Interviewer: The target is a YdhG-like domain-containing protein from Tissierella: MQESVKLKTIDEYIGTCSEEIQPKLRKLRQIILDASPELTEKISWNMPTFYFKGNVIHFAAHKRHIGLYCGAETVKVFSNILHSYKTSNGTIQISNDRELDIDLIQNIVRFNIEGNRNK

The starting binder is a nanobody: EVQLQASGGGLVQAGGSLRLSCAASGSILSVEGMAWYRQSPGKERELVAKSMDGDTDYADSVKGRFTISNDAAKNTVDLQMNSLKPEDTAVYYCNALVEVLDGGGWELEEVWGQGTQVTVSS

A model of the two together, with the target as the first chain:
């Protein structure tokens, strides 16, 4: 049963996703890592998680979108440039059809890194 | 602190139904996902049903018989279990991913509830 296997790495997570979305998930992973060499990777709640003195961002693949889980304050701070995205609480939804906005994602990641820096 | 309280377990005849409920309490900004797991004697804990970001997912063994639903206003998730079989006998645990305020920022925390026993007699 695939659902009973506990995921230990982000590569394992991506391997469980549909083949169509896997390249985009690998690209997203690299975009996040490129935002800062200070990030480490882990799995939390069976999701790719990026960490620096606290959780910085998570992502998960859903049926029609990728969820970016970056926190409610961060969504509020970036709200003026998120008009074309579906958002809720601490989540930004990126449609599977939509290209990844590298600058937006990296700015979000760096914002959260700086929020954790003095922890 | 966040706490999950599971309820609704019990003893039921095969073919019967039970409804489990899990309530989240504490300093919660949002509930991002909720899930039900179960553990039978001698087995590893397994995912039964998961609700996250508008999607639901079920273990193959319960599809068509179990339904997960949530009430965001009450911070609860329920598991309706129909057509129960003796093989469904297990301790059922709820699990949530919640956003909390912690020390000058947000944090996504995984929280587990206490188990509730479901016993299905033949």
């Amino acid at each position: 049963m695939q659902e009973s296997v506990k995921l230990k790495t982000i590569d394992e997570y991506i391997g469980t996703c549909s083949e169509e979305i896997q390249p985009k998930l690998r690209k997203l992973r690299q975009i996040i890592l490129d935002a800062s060499p200070e990030l480490t990777e882990k799995i939390s709640w069976n999701m790719p998680t990026f960490y620096f003195k606290g959780n910085v961002i998570h992502f998960a693949a859903h049926k029609r979108h990728i969820g970016l889980y970056c926190g409610a304050e961060t969504v509020k701070v970036f709200s003026n440039i998120l008009h074309s995205y579906k958002t809720s609480n601490g989540t930004i939804q990126i449609s599977n059809d939509r290209e990844l906005d590298i600058d937006l994602i990296q700015n979000i990641v760096r914002f959260n890194i700086e929020g954790n820096r003095n922890k | 602190e966040v706490q999950l309280q599971a309820s609704g377990g019990g003893l039921v005849q095969a073919g019967g139904s039970l409804r489990l409920s899990c309530a989240a309490s504490g300093s919660i900004l949002s509930v991002e996902g909720m899930a039900w797991y179960r553990q039978s004697p001698g087995k590893e804990r397994e995912l039964v049903a998961k609700s996250m970001d508008g999607d639901t997912d079920y273990a193959d063994s319960v599809k068509g018989r179990f339904t997960i639903s949530n009430d965001a206003a009450k911070n609860t998730v329920d598991l309706q279990m129909n057509s129960l079989k003796p093989e469904d006998t297990a301790v059922y645990y709820c699990n949530a991913l919640v956003e909390v305020l912690d020390g000058g920022g947000w944090e996504l925390e995984e929280v587990w509830g206490q188990g509730t026993q479901v016993t299905v007699s033949s």

How does it sit?

Designer: All three binding loops reach the target. CDR1 meets the target's N89 and T91, CDR2 lies against its H62, H65 and Y69, and CDR3 stretches from its W45 past H58 to A72. Numbering is sequential along each chain, without an antibody scheme. Structures and binding outcomes here are predictions, with no measurements behind them.

Interviewer: What does the binder swap D55->R do in CDR2?

Designer: The mutant ranks lower. Aspartate rests against the target's H62 and K63 and hydrogen-bonds to the K63 backbone. Arginine gives no reliable pose, perhaps because it brings positive charge beside that lysine.

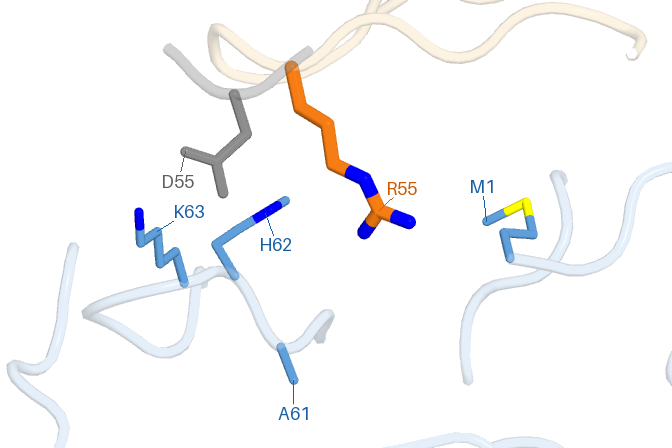
D55->R near target H62 and K63, with the old side chain gray, the new one orange and target residues blue. Throughout, dashed lines are the polar contacts of just the one model drawn; the discussion ignores those that don't recur across predictions.

Interviewer: And E32->Y, in CDR1?

Designer: It is predicted to bind more tightly and becomes the working design. Glutamate hydrogen-bonds to the target's T91, whereas tyrosine lies against Y69, G90 and T91 and bonds to the G90 backbone. A broad ring seems to suit this patch.

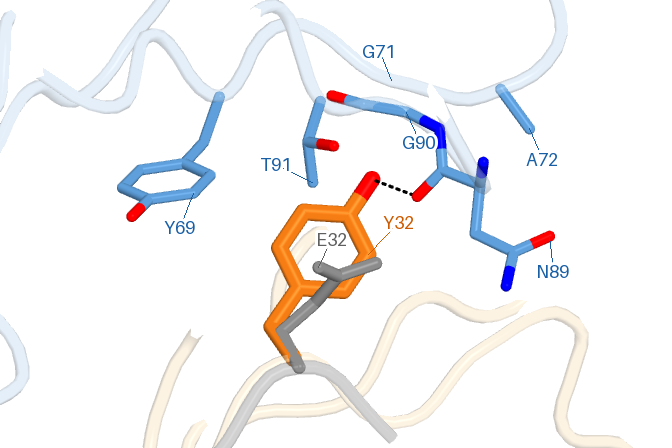
E32->Y beside target Y69, G90 and T91.

Interviewer: What about nearby M34->A?

Designer: That swap is predicted to be harmless, but brings no gain, so methionine stays. Either side chain only grazes the target's W45.

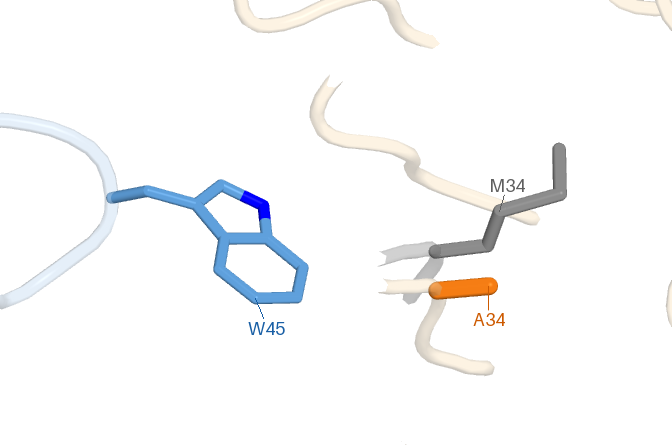
M34->A with target W45.

Interviewer: How does D53->I fare in CDR2?

Designer: It ranks far lower. Aspartate hydrogen-bonds to the target's H62, H65, Y69 and Q93. Isoleucine's hydrocarbon side chain cannot do that, which probably explains why the mutant has no convincing placement.

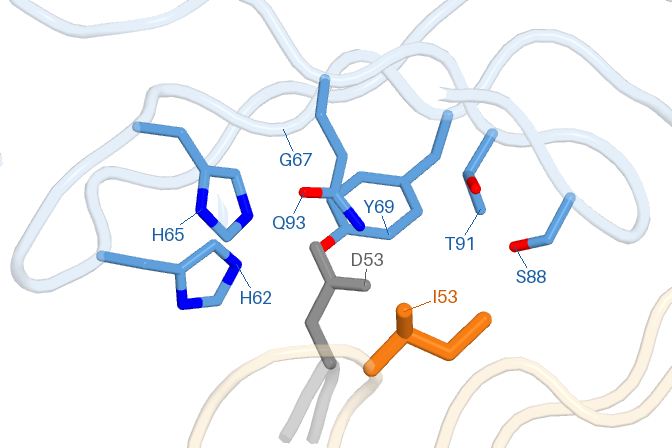
D53->I among target H62, H65, Y69 and Q93.

Interviewer: What if Y32->F removes the hydroxyl?

Designer: Predicted binding is about unchanged, and tyrosine stays. Phenylalanine still covers the target's Y69 and G90 but loses the T91 contact and backbone bond, suggesting that the ring matters most.

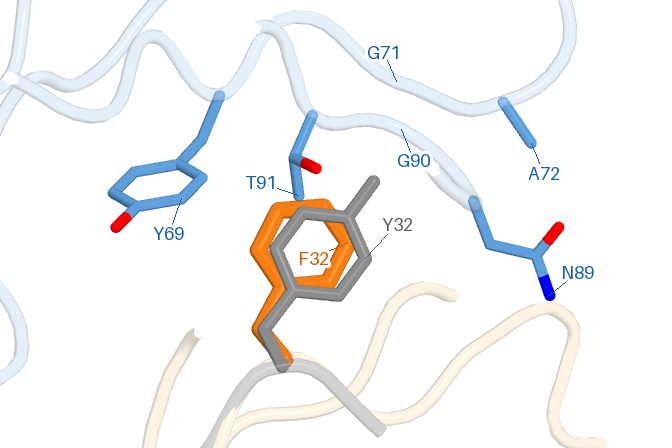
Y32->F beside target Y69, G90 and T91.

Interviewer: And M52->F in CDR2 together with W106->F in CDR3?

Designer: This is a better predicted binder, and both swaps are kept. Like methionine, F52 touches the target's W45, M47, H62 and Y69. F106 gives up tryptophan's bond to the target's C70 backbone but adds contact with H58 and Y69. The binder's D53 backbone also gains a bond to target H65. Neither swap can be credited alone.

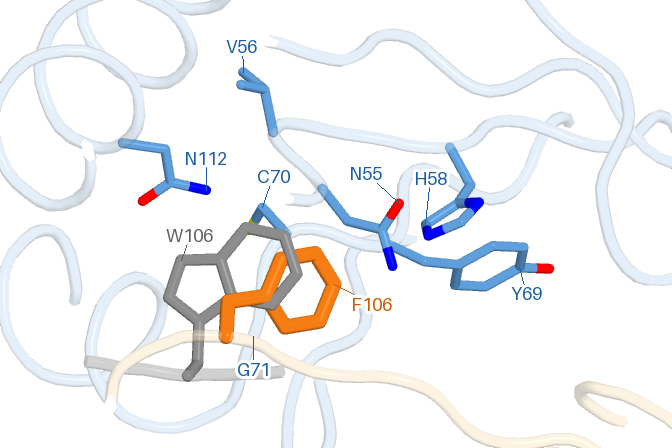
W106->F among target V56, H58, Y69 and C70.

Interviewer: What does D53->N do?

Designer: The mutant is predicted to bind more weakly. Asparagine hydrogen-bonds to the target's H62, H65 and Y69, and binder D55 gains a bond to H62, but aspartate's links to target Q93 disappear. The site may prefer a charged carboxylate to a neutral amide.

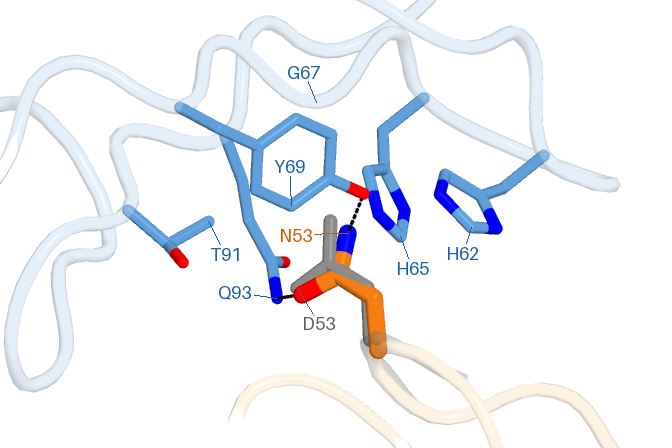
D53->N with target H62, H65, Y69 and Q93.

Interviewer: And E99->H, in CDR3?

Designer: It is a far poorer predicted binder. Glutamate lies on the target's G71 and hydrogen-bonds to the A72 backbone. Histidine yields no dependable pose, possibly because its ring cannot reproduce that reach and bonding geometry.

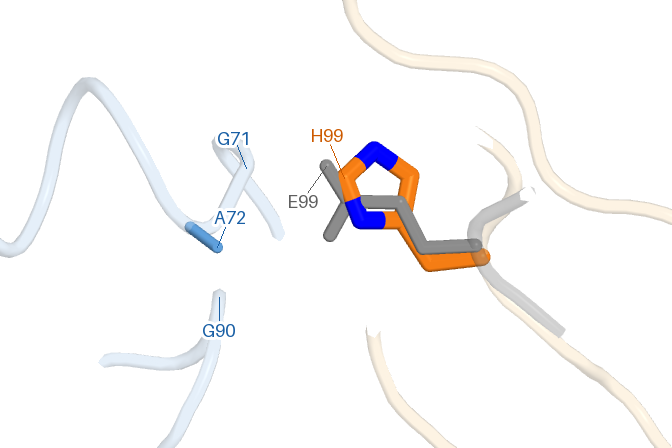
E99->H near target G71 and A72.

Interviewer: How about pairing L29->F in CDR1 with D53->T?

Designer: The pair is predicted to be very harmful. In the working design, leucine touches the target's A72 and aspartate holds its polar network; the mutant cannot be placed with confidence. The other D53 swaps make threonine the suspect, though phenylalanine may contribute.

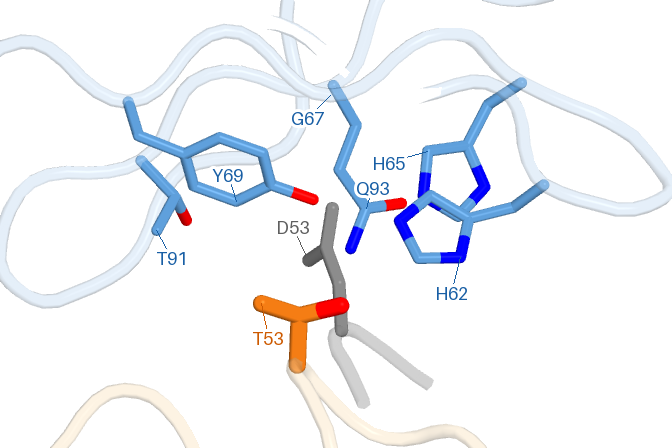
D53->T among target H62, H65, Y69 and Q93.

Interviewer: What happens with L29->P?

Designer: It ranks higher and joins the working design. Leucine's contact with target A72 gives way to a hydrogen bond from proline's backbone to N89. Proline may steady the loop, but distant contacts shift too. Binder E107 trades a salt bridge with target K119 for a bond to N55, binder L108 picks up target W45 as F52 leaves it, and binder F106 leaves target Y69.

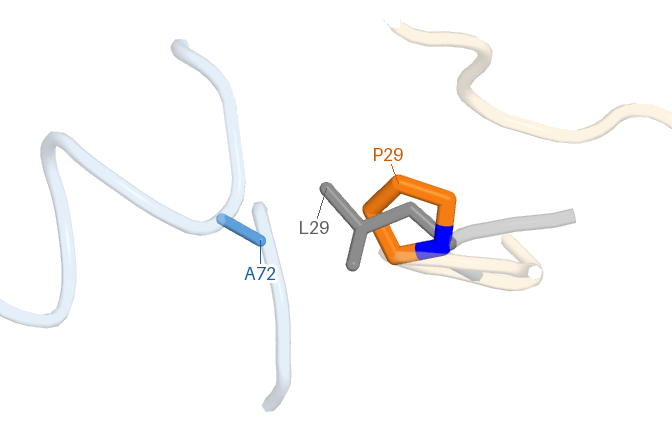
L29->P with target A72.

Interviewer: And Y32->A?

Designer: That mutant is predicted to bind much more weakly. Tyrosine covers the target's Y69, G90 and T91, while alanine makes no lasting contact, presumably being too short. Binder F106 also shifts from target N55 to Y69.

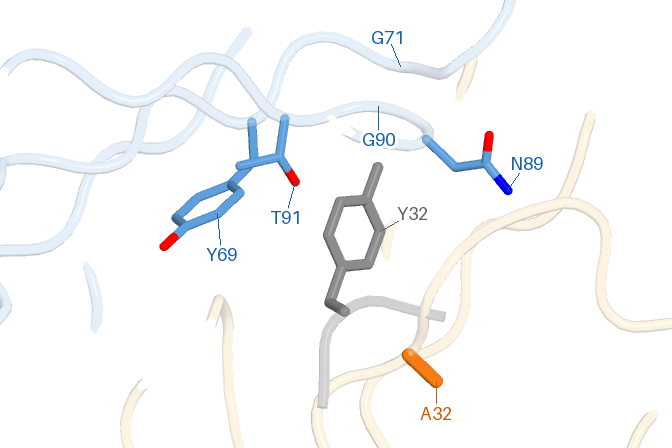
Y32->A near target Y69, G90 and T91.

Interviewer: What about S30->F, in CDR1?

Designer: It is predicted to be harmful. Both residues touch the target's N89, but only serine hydrogen-bonds to its backbone. Extra bulk apparently cannot replace that bond.

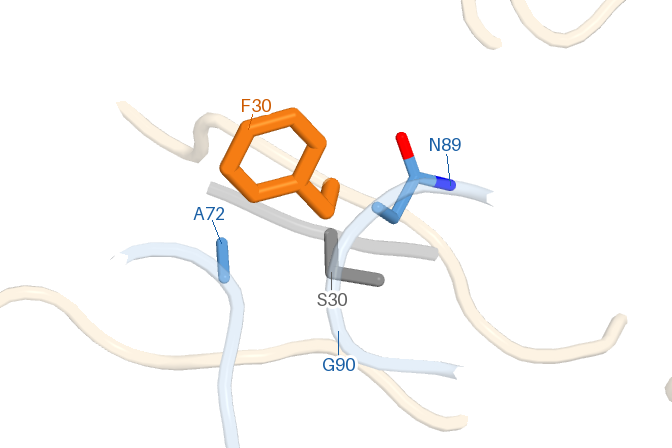
S30->F beside target N89 and G90.

Interviewer: How does Y32->I compare with the working design?

Designer: It ranks lower. Isoleucine keeps the target's Y69 but loses G90 and T91, so being hydrophobic seems insufficient without a ring's flat face.

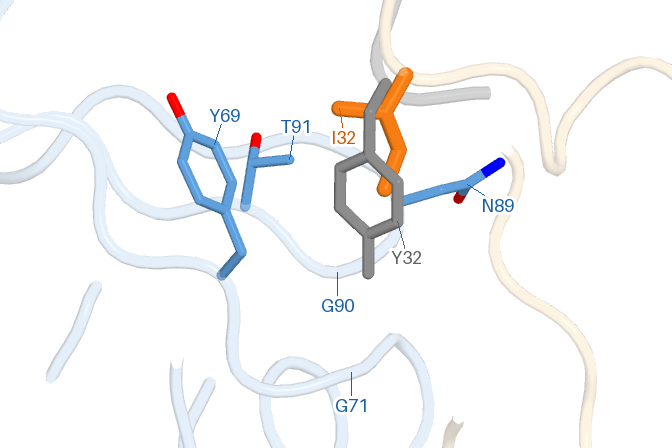
Y32->I with target Y69, G90 and T91.

Interviewer: And D53->Y?

Designer: The result is a much poorer predicted binder, with no trustworthy pose. Tyrosine is probably too large for the space where aspartate bonds to the target's histidines, Y69 and Q93, and it lacks the charge.

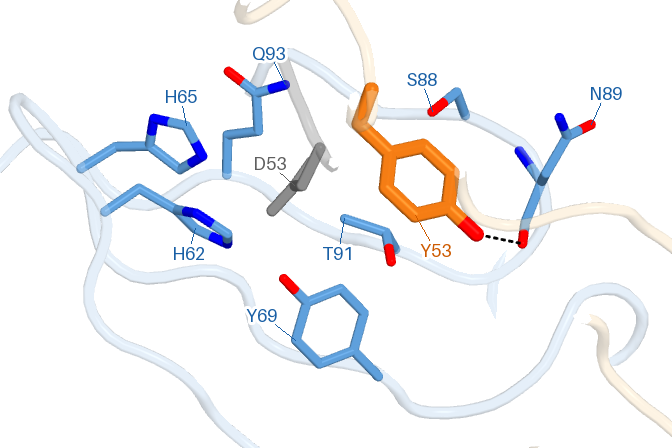
D53->Y among target H62, H65, Y69 and Q93.

Interviewer: What comes of Y32->Q?

Designer: This mutant ranks far lower. Glutamine bonds to the target's N89 backbone but gives up tyrosine's packing on Y69, G90 and T91. Binder S30 stops resting against N89, and contacts around target W45 rearrange. A polar link looks like a poor substitute for the ring.

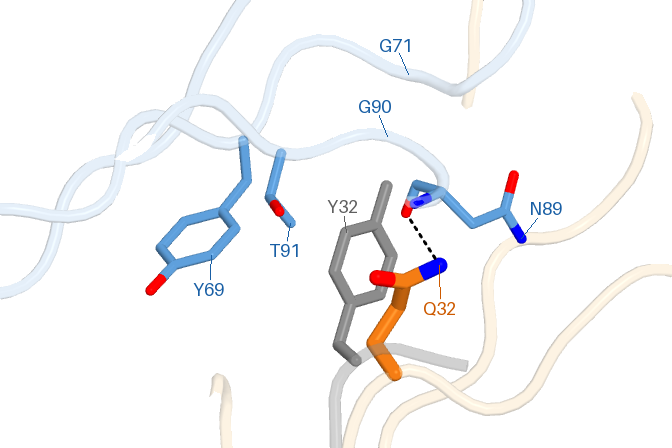
Y32->Q near target Y69, N89, G90 and T91.

Interviewer: And P29->S?

Designer: It is predicted to bind more weakly. Proline's backbone bond to the target's N89 goes, leaving serine just brushing A72 and N89, and binder E107 loses its bond to target N55. That fits the idea that proline's rigidity helps.

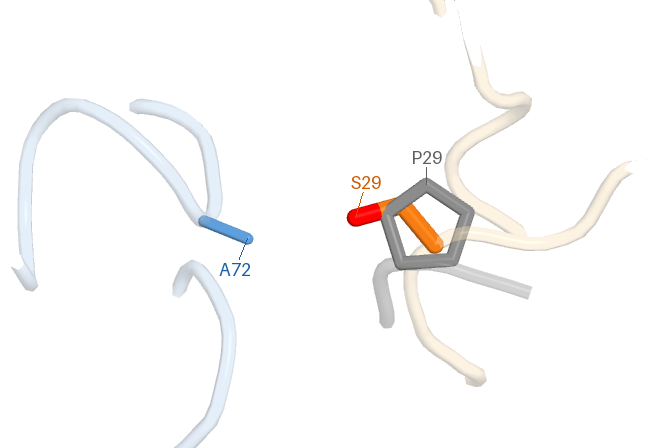
P29->S with target A72.

Interviewer: What about E107->R, in CDR3?

Designer: The charge reversal is predicted to be harmful. Glutamate hydrogen-bonds to the target's N55, while arginine finds no stable partner, perhaps repelled by target K119. Binder Y32 regains its bond to the target's G90 backbone, apparently without making up the difference.

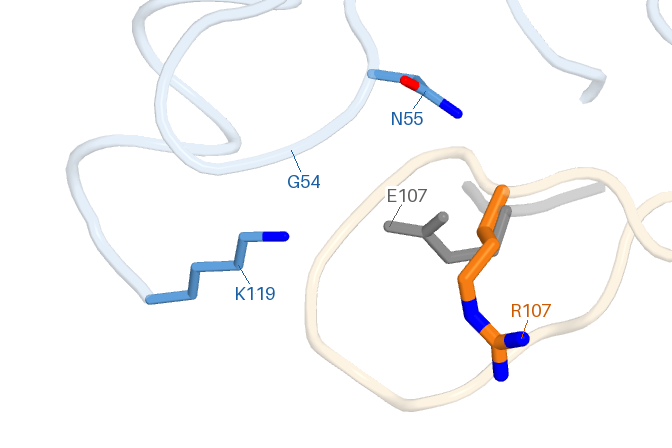
E107->R near target N55 and K119.

Interviewer: And L101->K, in the same loop?

Designer: This swap is predicted to be helpful and is kept. Leucine has no consistent target contact, whereas lysine forms a salt bridge with E73 on a target helix, a plausible source of the gain. Binder S30 also picks up a bond to the target's G90 backbone.

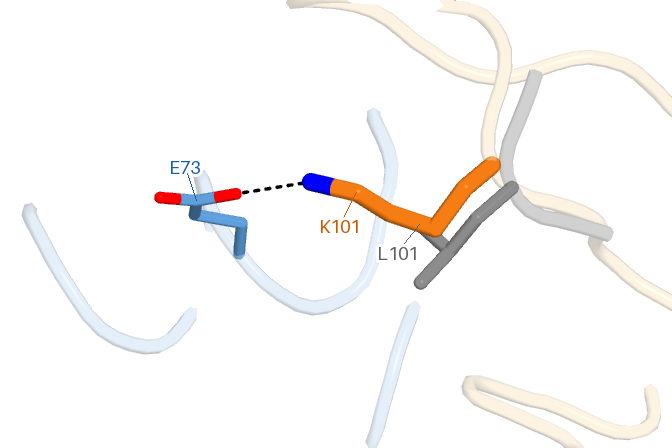
L101->K with target E73.

Interviewer: Which design comes out best overall?

Designer: The one carrying L29->P, E32->Y, M52->F, L101->K and W106->F. It ranks far higher than the start, and its interface is confidently modelled. Its sequence is: EVQLQASGGGLVQAGGSLRLSCAASGSIPSVYGMAWYRQSPGKERELVAKSFDGDTDYADSVKGRFTISNDAAKNTVDLQMNSLKPEDTAVYYCNALVEVKDGGGFELEEVWGQGTQVTVSS

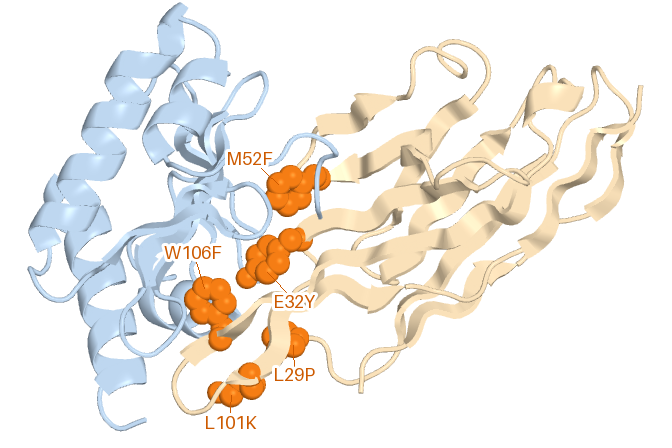
The whole final complex, with the target pale blue, the binder pale orange and side chains that differ from the start as orange spheres.

Interviewer: So what does this target want from a binder?

Designer: The predictions favor aspartate at binder position 53, bonding to the target's H62, H65, Y69 and Q93, and an aromatic ring at 32, tyrosine or phenylalanine, over target Y69 and G90. Near target N89, they favor proline at 29 and a small, hydrogen-bonding serine at 30. Phenylalanines at 52 and 106 are supported as a pair.

Around those, they favor acidic residues at 55, 99 and 107, facing the target's K63, A72 backbone and N55 respectively, and lysine at 101 opposite target E73. They argue against arginine at 55 or 107, histidine at 99, a bulky ring at 30, losing the ring at 32, and replacing D53, even with something as similar as asparagine.